Side-chain edits in a minibinder against a TIGR03899 family protein

A tryptophan, set in a helix among leucines and isoleucines, was the most distinctive residue of the site on the target, a TIGR03899 family protein from Psychrosphaera haliotis. All structures and binding outcomes described here were computed, not measured.

Target sequence: MQRTVTRLACTKLWSKILSVELVQQGSFSYRSLKTLSELGTKEAKIFYKAVRLMCRFNEEHSGRLLTGLYKKPTLINIFSSSGKVSLNLNQFGLSYTHLISLAELGLIHQQEIESAPYNSKDTLKLSQNKQSFDVVVKQKDVVFTYYKLTPSGYELSRLVNPPNDSDFINYLLRDFGDLLSGNYDVTTKA

Starting binder, 65 residues: MKELLKRMAKALADLAVISGQEEELIEQLKEIVKENEDDEEAKEIAKLFLEFVKEGIEEFKKEQQ

Predicted starting complex, target first:
Amino acid sequence: MQRTVTRLACTKLWSKILSVELVQQGSFSYRSLKTLSELGTKEAKIFYKAVRLMCRFNEEHSGRLLTGLYKKPTLINIFSSSGKVSLNLNQFGLSYTHLISLAELGLIHQQEIESAPYNSKDTLKLSQNKQSFDVVVKQKDVVFTYYKLTPSGYELSRLVNPPNDSDFINYLLRDFGDLLSGNYDVTTKA
Amino acid sequence: MKELLKRMAKALADLAVISGQEEELIEQLKEIVKENEDDEEAKEIAKLFLEFVKEGIEEFKKEQQ
């Protein structure tokens, strides 16, 4: 029998859910419990896939569902195409219709967000579950696009413990190759 | 109240089966029932929730047929 810190955190969450039903002090928000009660089987599968694909930047604790990146236009290059790369999340089972459903349930924010710009030789650490890797930005004014978990989405995401998805990580490194280079040190545990 | 609890139990069961954690969830809920032995109202609610989770697990697995 194997135990993890993630399992201990999940145990406390389950106990807190039951405490709310007993009119005892619980840390689970009412909105999160309402959302959980409205989460059908189809939406649970979609939510699991979304959480599985999320990455955290540097030391942040809430995941980002990356959708792409691009080089911001400047005055000099305003008329040229930038090297935007759009991720094809659909090949990992997450369609645009699924994203709409997650947003309507209040699990992710409705609007796609842009990061602050990164510049050439900037580094950042991308983490997914128990795996992390360093990327180096190759060009000036590179911006990531993503969806972010709502507070309820974050609380409910702690109820799942998805495995690392090495196929998705390899896809990320390939699709970011024109704007990023990837170095990583896999510290994965089963 | 029972309907809300049942819906939450179903969602939790779905997430647990999807994550491969349904057996661990069952054992954790059994421990919660034991931990509430001295509070009859809490114990009854925990038992009901455990039963709803078991039903939700069976329902999920049947839908995979």

The three-helix binder made most of its initial contacts through helix 1. Its L12 lay against that tryptophan, target W14, while its K10 and D14 hydrogen-bonded to target T41. Each variant was compared with the parent sequence, the best design up to that point.

L15F replaced a helix 1 leucine that rested against target L39, A44, L159 and V160. Versus the parent sequence, it was predicted to bind far worse. No reliable pose emerged, suggesting that this hydrophobic pocket could not accommodate a rigid ring.

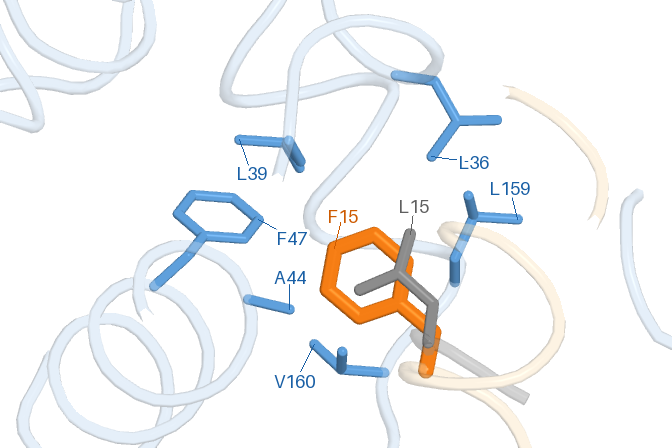
L15F, with the old side chain in gray, the new one in orange, and target residues including L39, A44, L159 and V160 in blue. Only one of the repeated predictions is pictured each time, with dashes for its possible hydrogen bonds; a bond that most other predictions lack is treated as absent in the text.

L4K changed a helix 1 leucine that only grazed target S37. Predicted engagement with the target intensified, and the edit was kept. The pose shifted, placing binder K4 against target W14 and binder I45 against target I17. Lysine's long stem may have suited the ring while leaving its charge exposed to water.

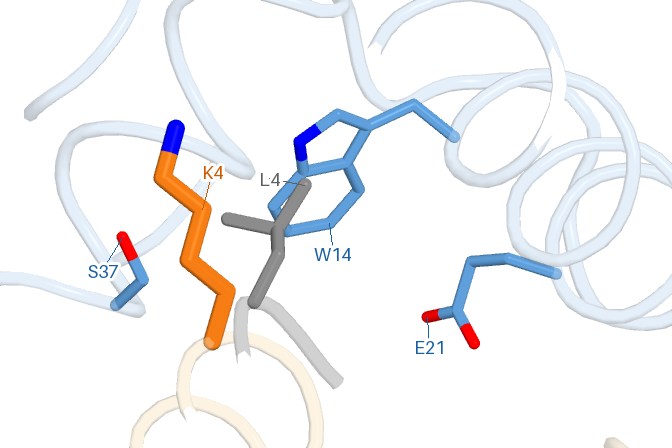
L4K beside target W14, E21 and S37.

D14E+I45W altered the helix 1 aspartate bonded to target T41 and a helix 3 isoleucine touching target K16 and I17. Given these edits, the variant was expected to fall far short of the parent sequence. It could not be placed with confidence. Either the longer acid or the bulky indole could have spoiled the fit.

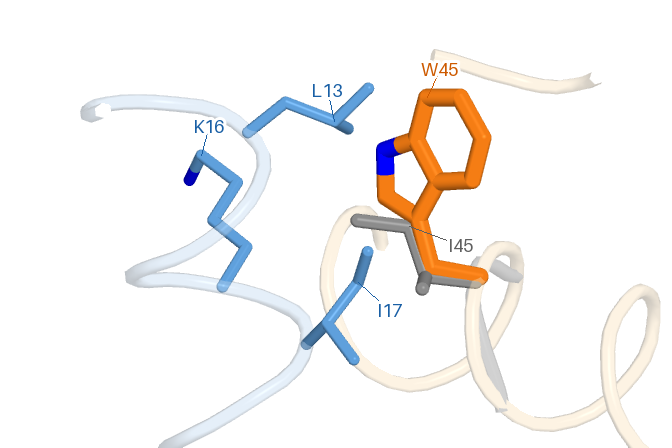
I45W, overlaid on the earlier pose, near target L13, K16 and I17.

A42M lengthened a helix 3 alanine that had minimal contact with target V20. Its modelled affinity came out ahead, making it the parent sequence. In a shifted pose, M42 reached target A9 and L13, probably adding a hydrophobic anchor. Binder L12, Q28 and I32 gained target L18, V20 and I17, respectively, while both contacts acquired with L4K disappeared.

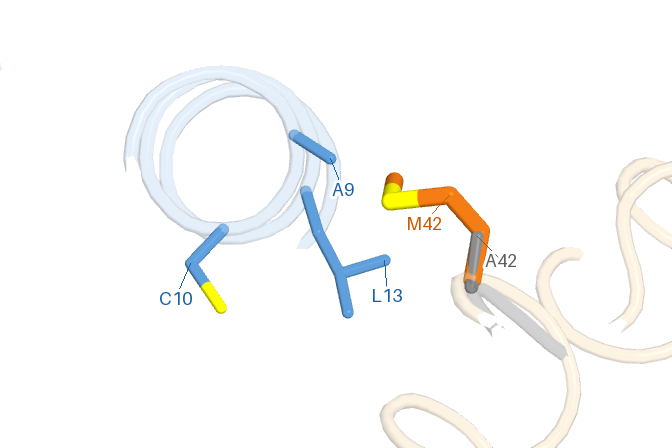
A42M near target A9, C10 and L13, with the old binder overlaid on the new pose.

M42L exchanged that methionine, lying on target A9 and L13, for a branched residue. The result, in short, was weaker predicted binding. Leucine retained L13 but lost A9, so methionine's reach appeared to matter.

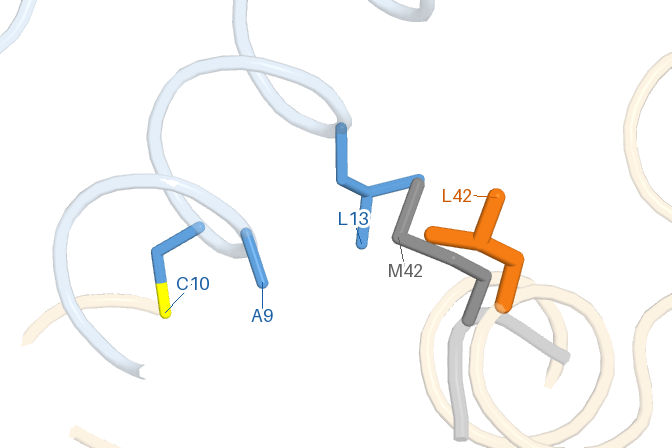
M42L beside target A9, C10 and L13.

L29I rearranged a helix 2 side chain that leaned on target I17. With this edit, the parent sequence remained the better predicted binder. Binder I29 had no consistent target contact, perhaps because branching nearer the backbone drew its bulk away from the interface.

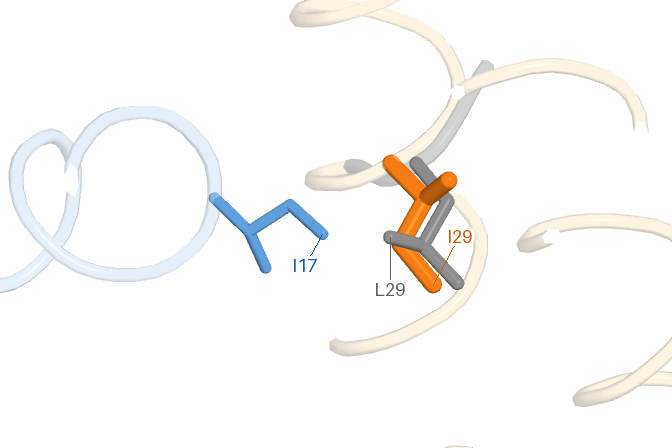
L29I beside target I17.

D14S+Q21T shortened the aspartate bonded to target T41 and a helix 2 glutamine touching target L22. Against the parent sequence, computed binding was much poorer, and no dependable pose was found. The smaller side chains may have failed to reach their partners, although their effects could not be separated.

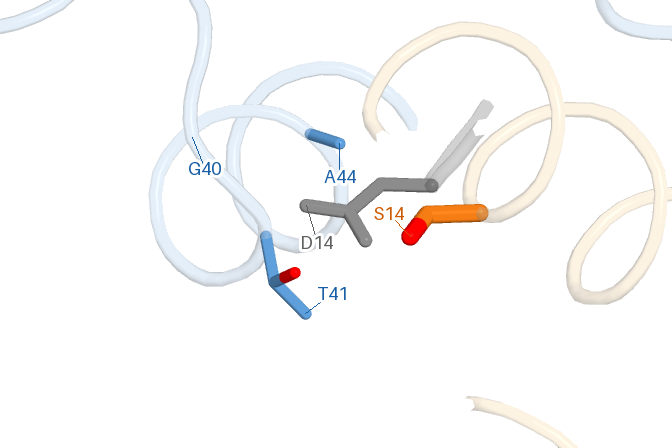
D14S near target G40, T41 and A44.

L29F put a ring in place of the leucine contacting target I17. Modelled engagement faded sharply. F29 made no lasting target contact, and binder Q28 lost target V20, although binder L12 gained target L36. As with isoleucine, hydrophobicity without leucine's shape seemed insufficient.

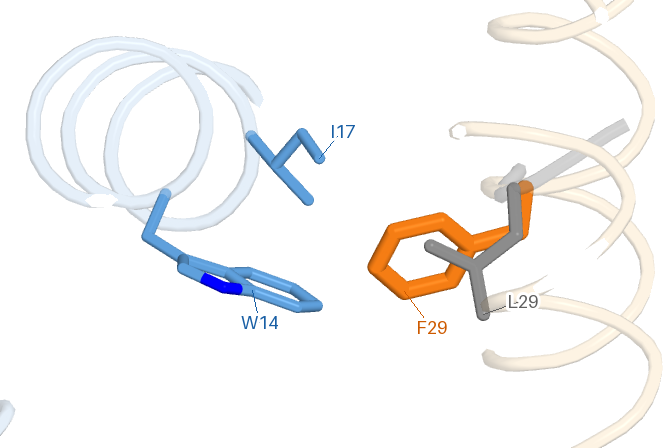
L29F near target W14 and I17.

Q28M replaced a helix 2 glutamine that touched target V20 and E21 and hydrogen-bonded to the E21 backbone. The variant was expected to bind far less well than the parent sequence. It yielded no trustworthy pose, possibly because methionine kept the length but lacked the polar amide.

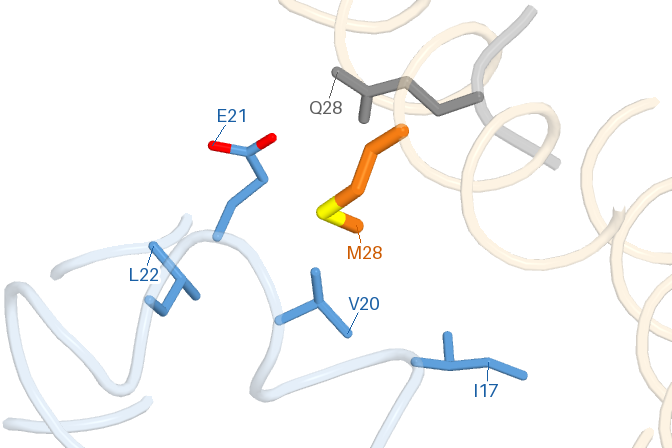
Q28M near target I17, V20, E21 and L22.

L15M substituted the leucine seated among target L39, A44, L159 and V160. Its predicted affinity came out far behind, and its placement was uncertain. Since a flexible chain fared poorly as well as a ring, the pocket appeared to select for leucine's compact, branched shape.

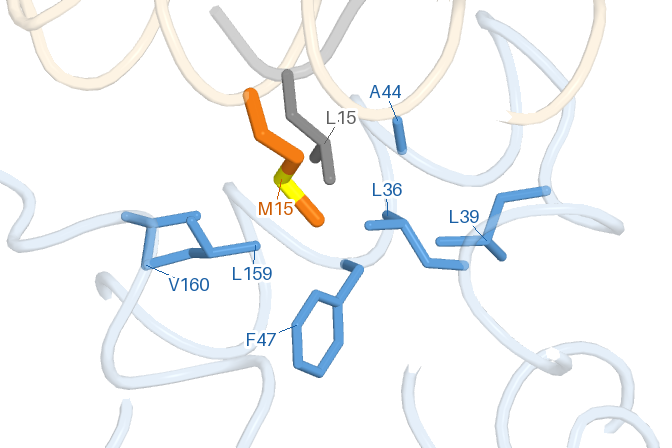
L15M among target L36, L39, A44, F47, L159 and V160.

Q21L made the glutamine beside target L22 nonpolar. In brief, predicted binding was much worse. No convincing pose remained to explain the loss, but this position may have needed a long side chain with a polar tip.

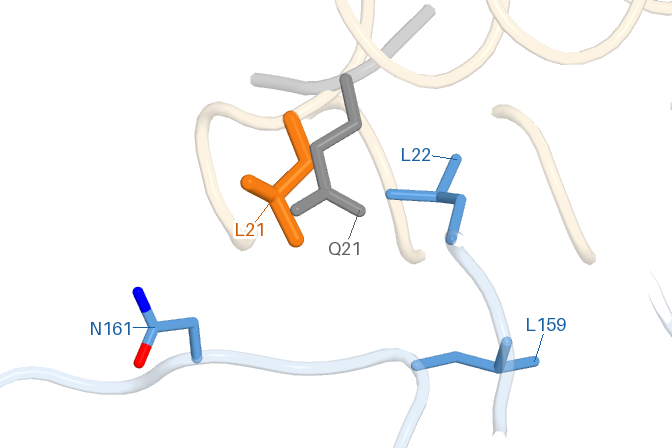
Q21L near target L22, L159 and N161.

N36S+Q64E changed a helix 2 asparagine and a helix 3 glutamine, by then only brushing target K16 and K45, respectively. This variant outperformed the parent sequence in predicted binding and replaced it. S36 had no persistent contact, whereas E64 formed a salt bridge with target K45. Binder D39 also paired with target K12, and binder E41 and F49 gained target A9 and L13, while binder L12 lost target L18. Charge pairing plausibly helped, but neither edit was tested alone.

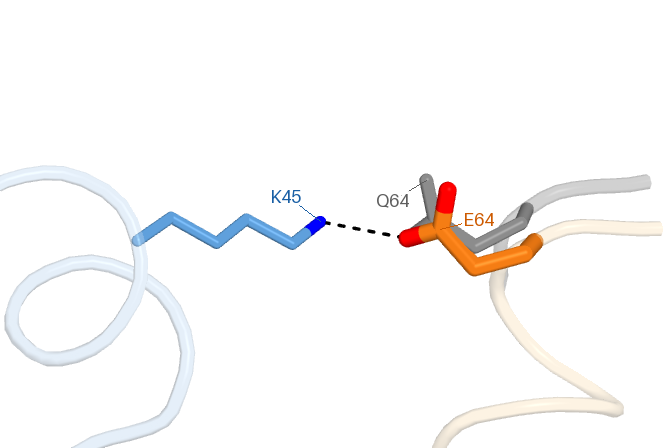
Q64E beside target K45.

K10R+L12M+L15P+Q21L altered four binder residues. K10 had bonded to target T41, L12 had touched L159, L15 had contacted L39, A44 and V160, and Q21 had skimmed L159, V160 and N161. Versus the parent sequence, the variant was predicted to bind far worse, with no credible pose. Proline could have disrupted helix 1, and Q21L had already scored poorly alone.

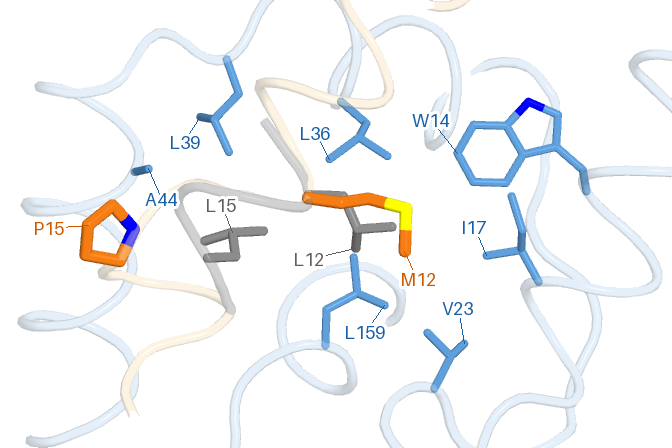
L15P and L12M, overlaid on the earlier pose, near target W14, L36, L39, A44 and L159.

E24W+I32L changed two helix 2 residues, a glutamate without regular target contact and an isoleucine touching target L13, K16 and I17. Computed engagement fell steeply. W24 reached target V20, but L32 lost target L13, and the links from binder D39 to target K12 and binder E41 to target A9 vanished. The added ring apparently did not offset these losses.

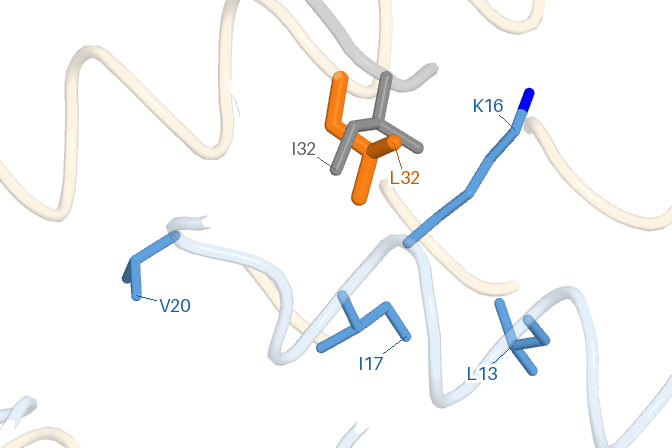
I32L near target L13, K16, I17 and V20.

K10R+Q28M+E41F+F60N replaced binder K10, bonded to target T41; Q28, on target V20 and E21; E41, on target V5 and A9; and F60, on target T41 and K45. The variant was expected to trail the parent sequence by a wide margin. Its pose was unresolved. Q28M had been strongly unfavorable alone, so little could be inferred about the other edits.

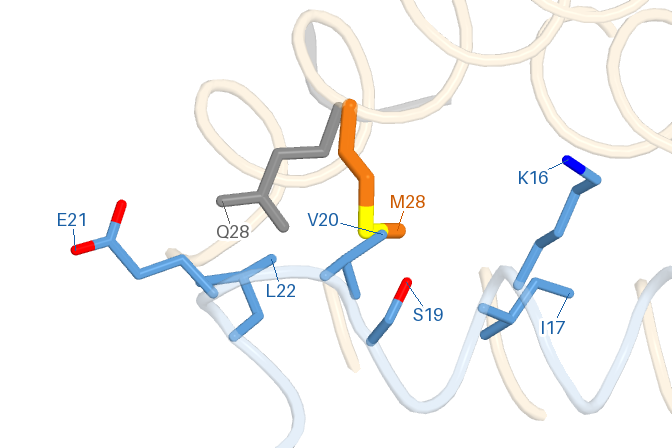
Q28M, overlaid on the earlier pose, near target I17, V20, E21 and L22.

M8I+S19Q+Q21R+Q28N spanned helices 1 and 2. Binder M8 had touched target W14 and S37, S19 had met Y48 and V160, Q21 had grazed L159, V160 and N161, and Q28 had rested on V20 and E21. Modelled affinity came out ahead, and all four edits were retained. I8 added target L36, Q19 added hydrogen bonds to the target L159 and N161 backbone, and R21 formed a salt bridge with target E21. N28 kept only target V20. Binder K4 gained a hydrogen bond to target Y30 and binder L5 reached target W14, while binder L15 lost target L39. The new polar bonds may have contributed, but no single edit could be credited.

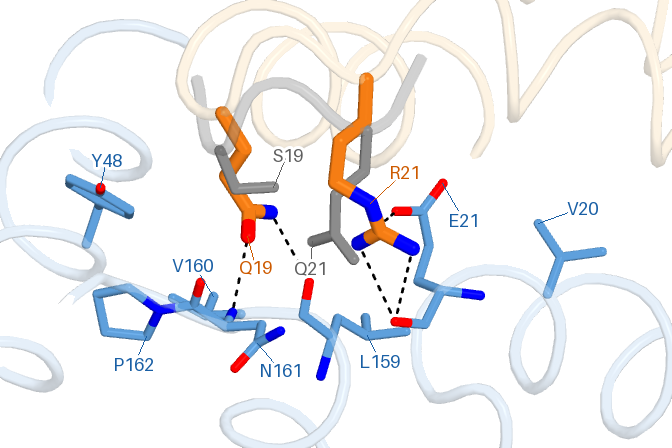
S19Q and Q21R near target E21, Y48, L159, V160 and N161.

That variant was the best overall, carrying L4K+M8I+S19Q+Q21R+Q28N+N36S+A42M+Q64E. It had a confidently modelled interface and was predicted to bind far better than the starting design.

Final binder: MKEKLKRIAKALADLAVIQGREEELIENLKEIVKESEDDEEMKEIAKLFLEFVKEGIEEFKKEEQ

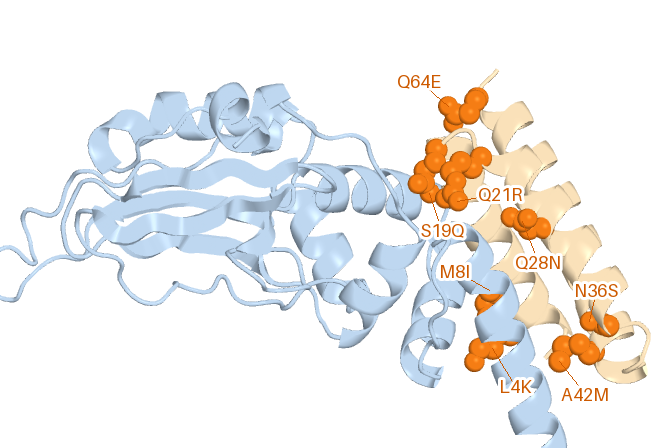
The final complex, with the target pale blue, the binder pale orange and the side chains that differ from the start as orange spheres.

The predictions favored closely fitted hydrophobic side chains bordered by polar ones. Single edits supported leucine at binder position 15 against target A44 and L159, leucine at 29 against target I17, methionine at 42 against target L13, and lysine over leucine at 4. Binder L5, I8 and F49 covered target W14, and binder I32 joined L29 on target I17.

With less certainty, because these positions lacked favorable single edits, the predictions favored arginine at binder position 21 facing target E21, glutamate at 64 facing target K45, glutamine at 19 bonding to the target's loop backbone, and an amide at 28. Binder K10 and D14 kept their bonds to target T41. The changes to avoid were reshaping leucines 15 and 29, shortening methionine 42, and putting nonpolar side chains at positions 21 or 28.